Client: Which surface of the target does this nanobody cover? The target is the tRNA threonylcarbamoyladenosine biosynthesis protein TsaE, from Alphaproteobacteria.

Target sequence: MMLENLAATEALAARLAALARPGDAILLSGELGAGKSAFARAFLRAAAGDPALEVPSPTFTLVQSYALPGGGQVHHLDLYRLGDASELAELGFEELAQDIMLIEWPERMDETPPGALRLQLSILDDDRREARLDGWEGRL

Starting nanobody: EVQLVESGGGVVQPGGSLRLSCVASRIPVSRLAVAWYRQTPGNQRDWLATIFSSGNINYADSVKGRFTVSRDNAKNTVYLQMNSLRPEDTALYYCRDMWDGYWGQGTLVTVSS

Folding the sequences together gives this model.
Amino acid sequence: MMLENLAATEALAARLAALARPGDAILLSGELGAGKSAFARAFLRAAAGDPALEVPSPTFTLVQSYALPGGGQVHHLDLYRLGDASELAELGFEELAQDIMLIEWPERMDETPPGALRLQLSILDDDRREARLDGWEGRL
Amino acid sequence: EVQLVESGGGVVQPGGSLRLSCVASRIPVSRLAVAWYRQTPGNQRDWLATIFSSGNINYADSVKGRFTVSRDNAKNTVYLQMNSLRPEDTALYYCRDMWDGYWGQGTLVTVSS
Repeated sequence: MMLENLAATEALAARLAALARPGDAILLSGELGAGKSAFARAFLRAAAGDPALEVPSPTFTLVQSYALPGGGQVHHLDLYRLGDASELAELGFEELAQDIMLIEWPERMDETPPGALRLQLSILDDDRREARLDGWEGRL
Repeated sequence: EVQLVESGGGVVQPGGSLRLSCVASRIPVSRLAVAWYRQTPGNQRDWLATIFSSGNINYADSVKGRFTVSRDNAKNTVYLQMNSLRPEDTALYYCRDMWDGYWGQGTLVTVSS
């Protein structure tokens, strides 16, 4: 699907946040500058119900977690600096997977969660992006 | 379903170069996000680089500057050019479509003096 501008990227993020359930994962990939940070911020703000939520990059911490209004959590993972897949176990990945996960740089994972939504953002030009989605059949 | 086949592995001396090929079938390679990985015995696969449909490339820090990815749409092929090879680059090398998650047989690269 084509995303005409930043607002379209943010609208997609909010829509997916509304569909996400505990146990779901979104695997966010794309080239640098494709809008992954804008997507992640809009997704987490929508999921937390807080349009002013501060969303720092978890580049060095690997994981940043946020409370949901109805209980539970959403976890924002950035795996760029993941040394190897055994570090996921040390982070308690199996427990994080009980909640909603937004995972950047899923390329670092040897195996990805079954049933995850795969979302790839691509640059078309200065303003436009492309979103390719795979998974969550019947829910989108 | 897209099928990607790796080839071009072999034995090379330290400091040498080798070019691996990843040939796609059924879908134009220009529509894919193709990733290269490598695996040593007893370890999980390590991500090396991804070329996106736009032609832009993400590289892992461990190979940046030594490895280069390119694409030839007419041959429906993605290449991994490996330069300044070291013994620690010895591994089984894979390419895959980021959407399918399918792992092929891989192509073996051995760097030894």

Consultant: It covers a largely charged patch: strands carrying target R118, Q120 and R132, a helix and loops from W105 to E111, and the loop at G30 and E31. All structures and outcomes here are computed predictions, with nothing measured at the bench. Numbering runs sequentially along each chain and follows no antibody scheme.

Client: What does A33S+Y59L+D100A do, with one substitution in each of the binder's CDRs?

Consultant: Predicted binding is weaker than for the starting design, which remains the current lead. Binder S33 gains a hydrogen bond to target Q120, and L59 only grazes target Y80, as the tyrosine does. However, position 100 loses its faint contact with target R118, and binder W99 loses its backbone hydrogen bond to that arginine. Those losses may outweigh the gain, but no substitution can be singled out.

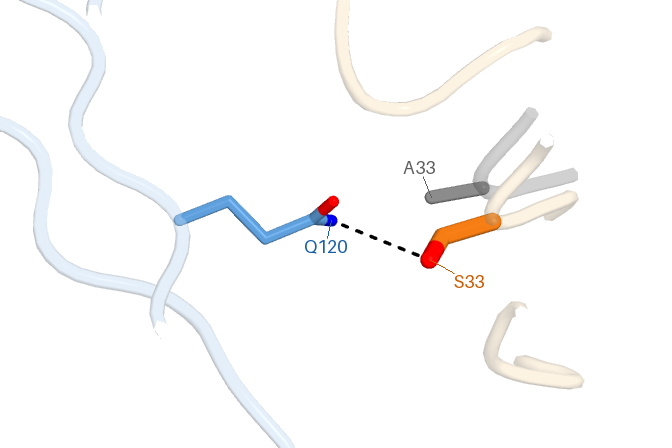
Binder substitution A33S beside target Q120, with the old side chain gray, the new one orange and the target blue. Only one of the repeated predictions is pictured each time, with dashes for its possible hydrogen bonds; the text follows the consensus of the predictions, so the two can differ.

Client: And M98V+W99F+D100R, all in CDR3?

Consultant: This mutant is predicted to bind far more weakly, with no reliable bound arrangement. In the current lead, binder M98 rests against target E107, W99 lies across the target's strands, and D100 is near target R118. An arginine at 100 might repel R118, though the combination leaves that uncertain.

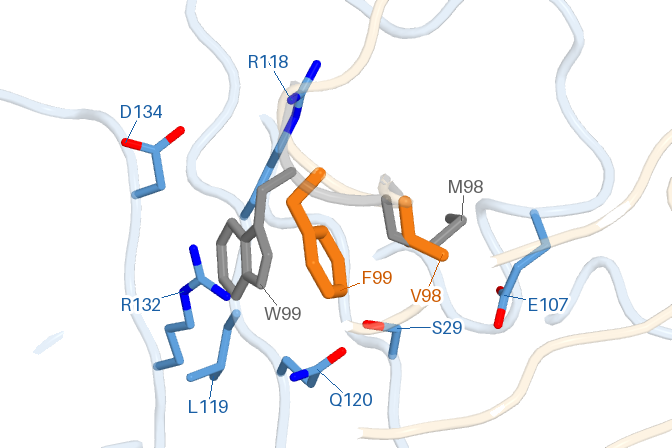
W99F and M98V laid onto the earlier design's pose, near target E107, R118, Q120 and R132.

Client: What about N56W in CDR2?

Consultant: Predicted binding is much weaker. Binder N56 touches and hydrogen-bonds to target E31, whereas the mutant cannot be placed with confidence. A bulky indole probably fits poorly against this loop.

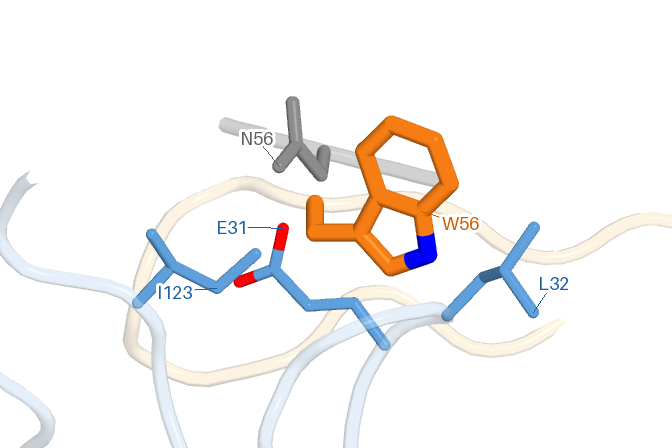
N56W with target E31, L32 and I123.

Client: How does N56D+M98V+W99F fare?

Consultant: It is predicted to bind more tightly and becomes the current lead. Binder V98 keeps the contact with target E107, and F99 covers target R118, Q120, R132, L133 and D134, as tryptophan does, while adding L119. Binder R96 gains a hydrogen bond to the backbone of target M109, and binder D61 loses one to target Y80.

Binder D56 puts a negative charge near target E31, so its contacts suggest no benefit. The same two CDR3 substitutions fare badly with D100R and without N56D, so either the arginine hurts, the aspartate helps, or both.

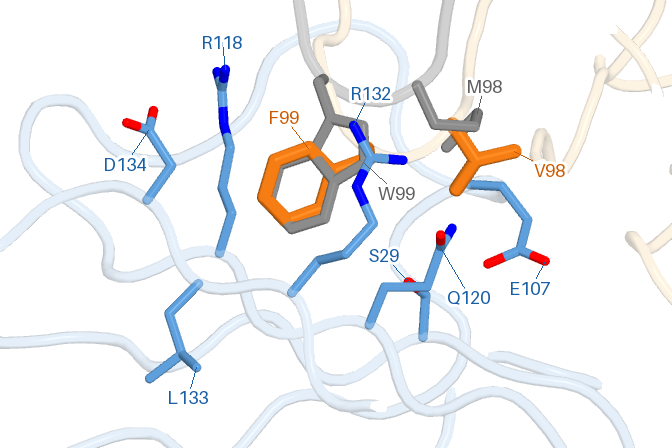
W99F and M98V among target residues including E107, R118, Q120 and R132.

Client: From there, what happens with F52I in CDR2?

Consultant: Predicted binding becomes far weaker. Binder F52 lies against target G30, E31 and W105, and with isoleucine no dependable complex emerges. A shorter, branched side chain presumably cannot span that surface.

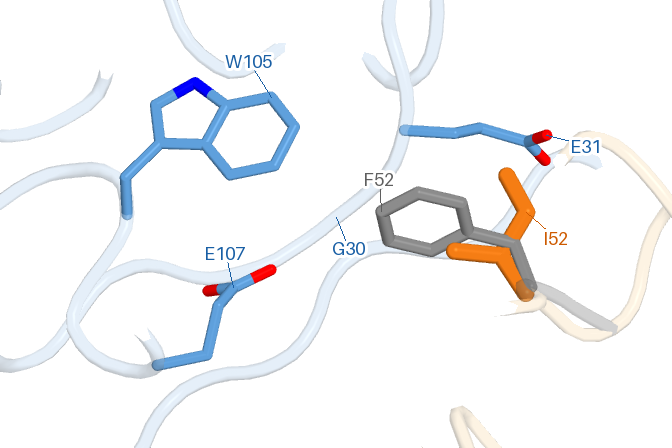
F52I superimposed on the earlier design's pose, with target G30, E31, W105 and E107.

Client: And T50S, in the same CDR?

Consultant: Predicted binding is about the same, so T50 stays. Both side chains only skim target E107, which suggests that threonine's methyl group contributes little.

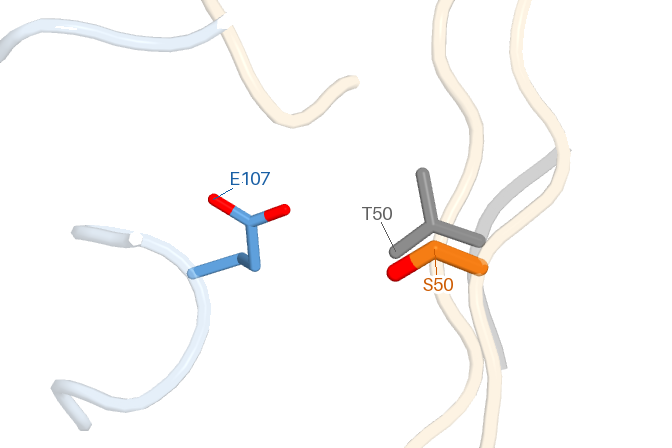
T50S beside target E107.

Client: What does F99Q do in CDR3?

Consultant: The mutant is predicted to bind much more weakly. Glutamine hydrogen-bonds to the backbone of target R118 and R132, but gives up the ring's packing against target L119, L133 and D134. The new polar bonds apparently cannot replace a broad, flat face lying over the strands.

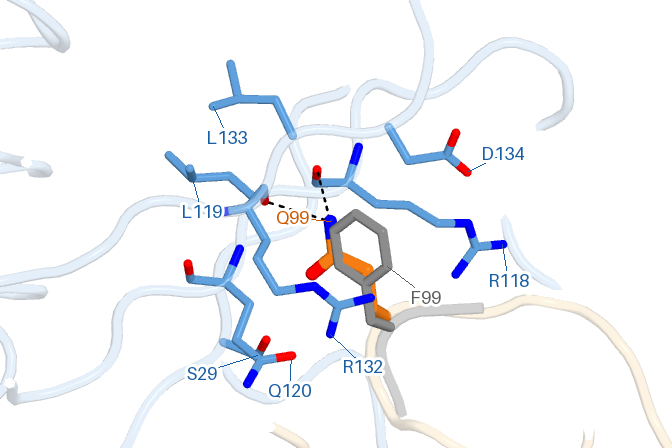
F99Q with target residues including R118, L119, Q120, R132, L133 and D134.

Client: How about L32F in CDR1?

Consultant: Here predicted binding is weaker. Binder L32 has only marginal contact with target R132, and phenylalanine adds an equally faint one with target Q120. Binder Q44 also gains a hydrogen bond to the backbone of target S86. These contacts do not explain the decline.

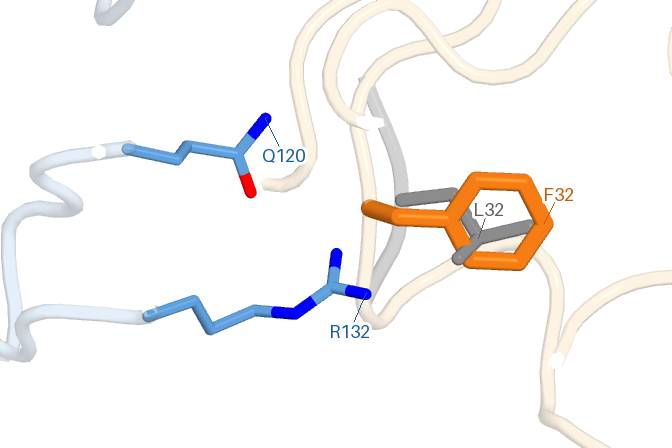
L32F near target Q120 and R132.

Client: What about T50K in CDR2?

Consultant: It is predicted to bind far more weakly. Binder T50 sits at the edge of target E107, so a salt bridge might seem possible, yet the lysine mutant has no trustworthy placement. Since serine is tolerated, the likely problem is too little room for a long, charged side chain.

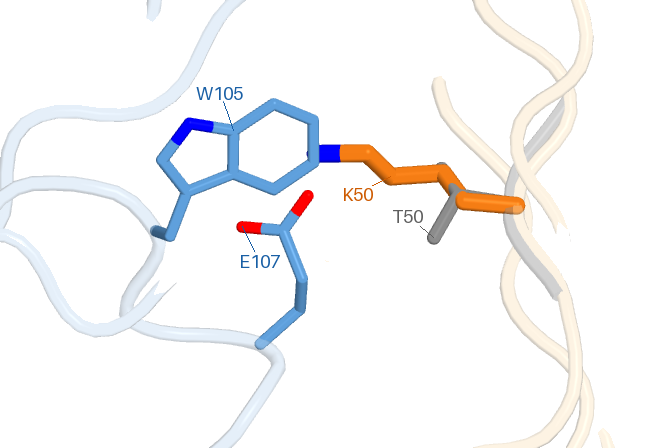
T50K laid onto the earlier design's pose, beside target W105 and E107.

Client: And A33D in CDR1?

Consultant: Predicted binding is stronger, and A33D joins the current lead. Alanine just brushes target Q120, while aspartate brushes both Q120 and G30. The charge might complement the arginines on the target's strands, but such light contacts establish no cause.

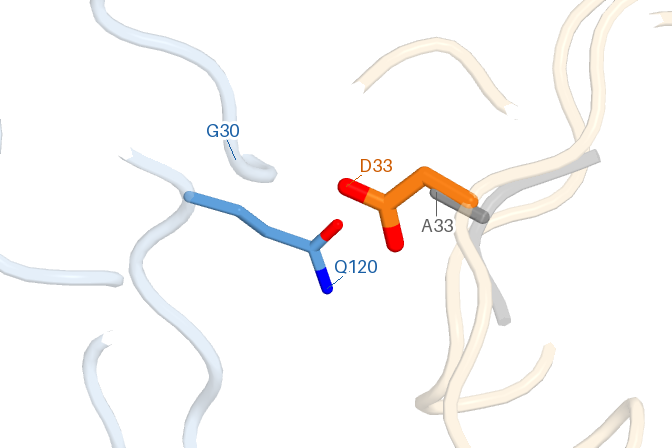
A33D with target G30 and Q120.

Client: What comes of L32S+R96E+F99R, spanning CDR1 and CDR3?

Consultant: Predicted binding is far weaker, and the docking is uncertain. In the current lead, binder L32 hardly reaches target R132, but R96 hydrogen-bonds to the backbone of target M109 and D110. Binder F99 covers the strands and makes a backbone hydrogen bond to target R118. Glutamate cannot donate arginine's hydrogen bonds, and R99 would face target R118 and R132, so either change could be costly.

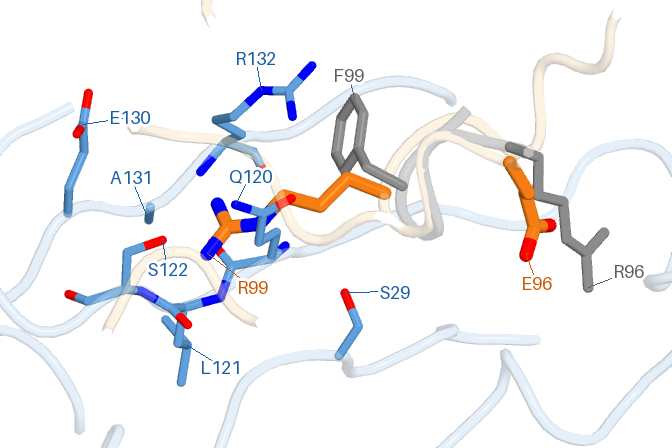
F99R and R96E superimposed on the earlier design's pose, with target residues including Q120, E130 and R132.

Client: And T50W+D97G+F99M, across CDR2 and CDR3?

Consultant: That mutant is predicted to bind much more weakly, with no convincing fit. It removes binder D97's salt bridge to target R132, takes the aromatic ring off the strands, and puts a large residue beside target E107. Each is a plausible cause, and their shares cannot be separated.

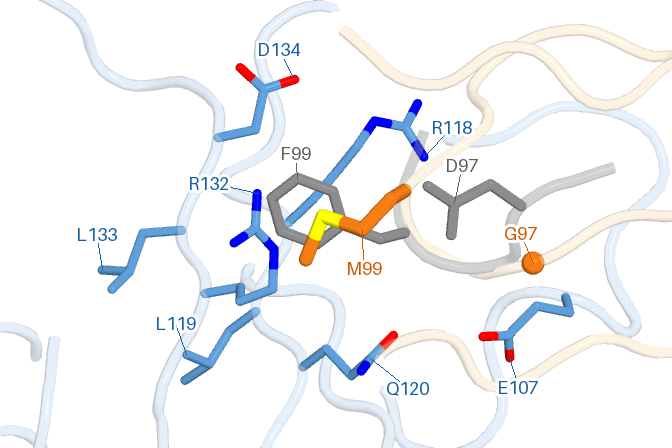
F99M and D97G with target residues including E107, R118, Q120 and R132.

Client: What about F99T alone?

Consultant: Predicted binding is far weaker, and the binder has no well-defined position. Threonine is probably too small to cover the strands from target R118 across to D134. Together with F99Q, this points to a need for the ring's broad packing.

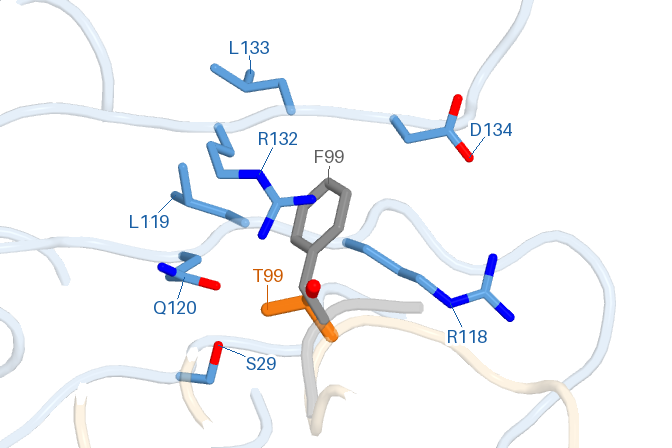
F99T laid onto the earlier design's pose, near target R118, L119, Q120, R132, L133 and D134.

Client: How does F52Y do in CDR2?

Consultant: It is predicted to bind more tightly and is carried into the current lead. Tyrosine preserves the ring's contacts with target G30, E31 and W105 and adds a hydrogen bond to target E107. The gain likely comes from adding a polar bond without giving up any packing, in contrast to F99Q.

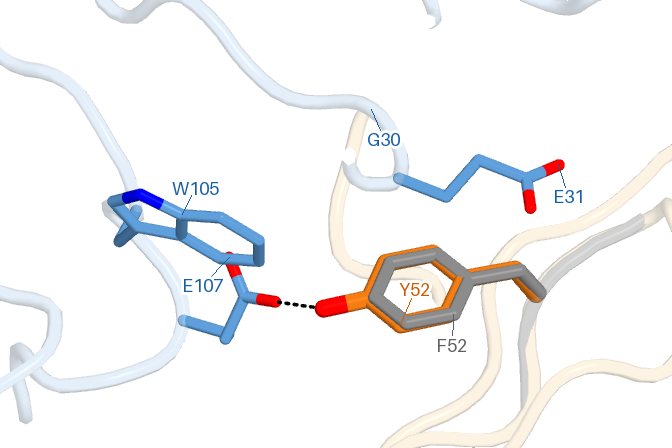
F52Y with target G30, E31, W105 and E107.

Client: What of R31W+Y52E+F99K, one in each CDR?

Consultant: Predicted binding is much weaker, with no credible complex. In the current lead, binder R31 has a salt bridge to target E130 and a backbone hydrogen bond to target Q120, and tryptophan cannot keep the bridge. The other substitutions replace packing rings with like charges: binder E52 near target E31 and E107, and binder K99 near target R118 and R132. All three may contribute.

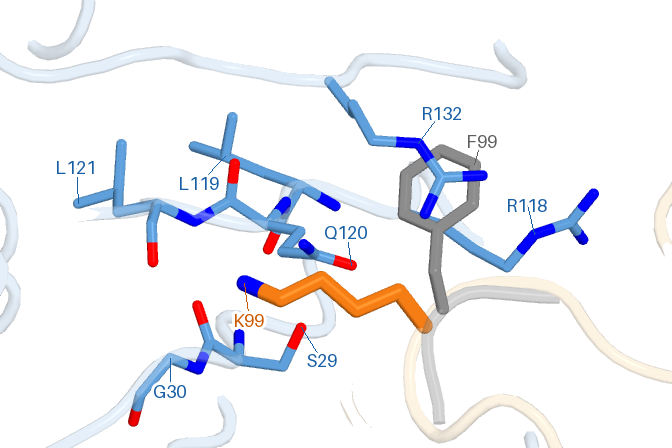
F99K superimposed on the earlier design's pose, with target residues including R118, Q120 and R132.

Client: And N58L in CDR2?

Consultant: Predicted binding is essentially unchanged, so N58 is kept. Asparagine lightly touches target Y80 and W105, while leucine settles against W105. A nonpolar side chain suits that indole, but the closer contact brings no evident gain.

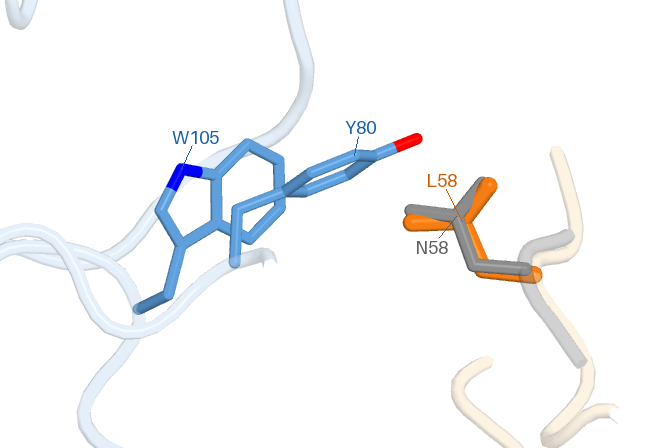
N58L beside target Y80 and W105.

Client: What does D33L do in CDR1?

Consultant: The mutant is predicted to bind about as tightly, and D33 stays. Leucine turns faint contacts with target G30 and Q120 into real packing and also reaches target S29. A negative charge is therefore not essential here, perhaps because packing can compensate for it.

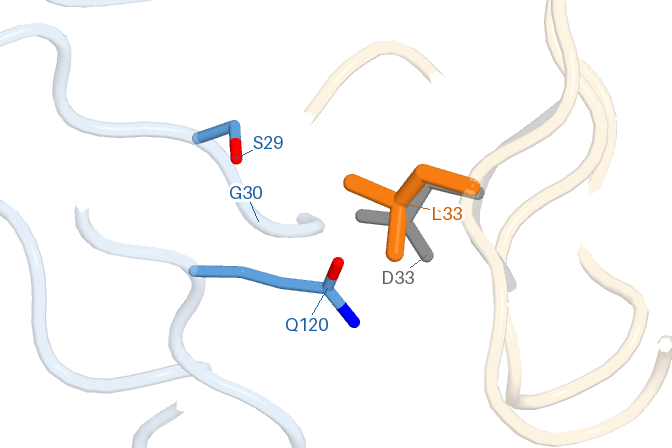
D33L with target S29, G30 and Q120.

Client: And Y52R in CDR2?

Consultant: There is little change in predicted binding, so the current lead keeps Y52. Arginine still lies against target E31, forms a salt bridge with E107 and hydrogen-bonds to S29, but gives up packing on G30 and W105. Elsewhere, binder R31 trades its salt bridge with target E130 for packing and a backbone hydrogen bond at the like-charged target R132. Binder Q44 and R45 each lose a contact with target D110. The gains and losses seem to cancel.

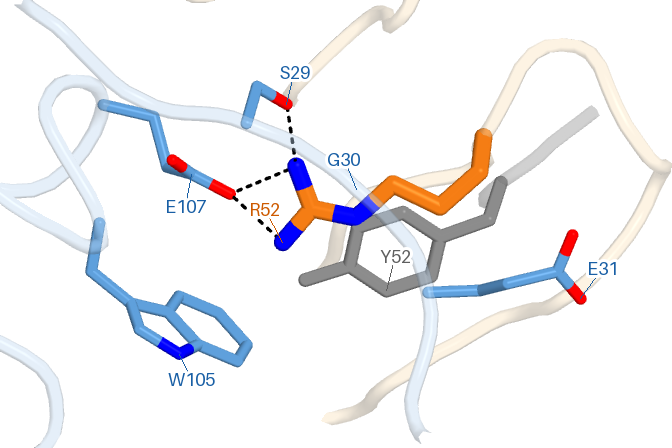
Y52R with target S29, G30, E31, W105 and E107.

Client: Which design comes out best overall?

Consultant: The one carrying A33D+F52Y+N56D+M98V+W99F. It is predicted to bind far more tightly than the starting nanobody, and its interface is modelled with confidence.

Final sequence: EVQLVESGGGVVQPGGSLRLSCVASRIPVSRLDVAWYRQTPGNQRDWLATIYSSGDINYADSVKGRFTVSRDNAKNTVYLQMNSLRPEDTALYYCRDVFDGYWGQGTLVTVSS

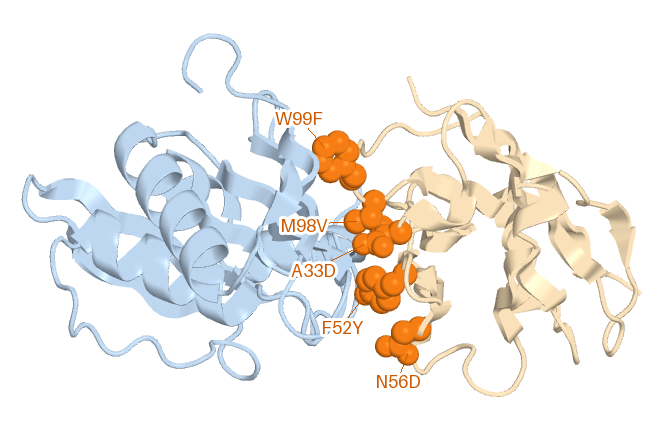
The whole final complex, with the target pale blue, the binder pale orange and the side chains that differ from the start as orange spheres.

Client: So what does this target want from a binder?

Consultant: The predictions favor an aromatic ring at binder position 99, lying over the strands around target R118, Q120 and R132. At binder 52 they favor a side chain long enough to rest on target E31 and donate a hydrogen bond to target E107, as tyrosine and arginine both do.

Around these, the modelled interface pairs charges: binder R31 with target E130, binder D97 with target R132, and binder R45 with target D110 and E111. Binder R96 and Y37 hydrogen-bond to the target's backbone, while binder V98 and framework Q44, W47 and W103 pack along the stretch from target E107 to D110. None of these is changed alone, so their individual worth is uncertain.

The predictions also favor a small residue at binder 50, and allow either aspartate or leucine at 33 and either asparagine or leucine at 58. They argue against bulky rings at 32 and 56, lysine at 50, isoleucine at 52, and trading the ring at 99 for a polar side chain, even one that adds hydrogen bonds.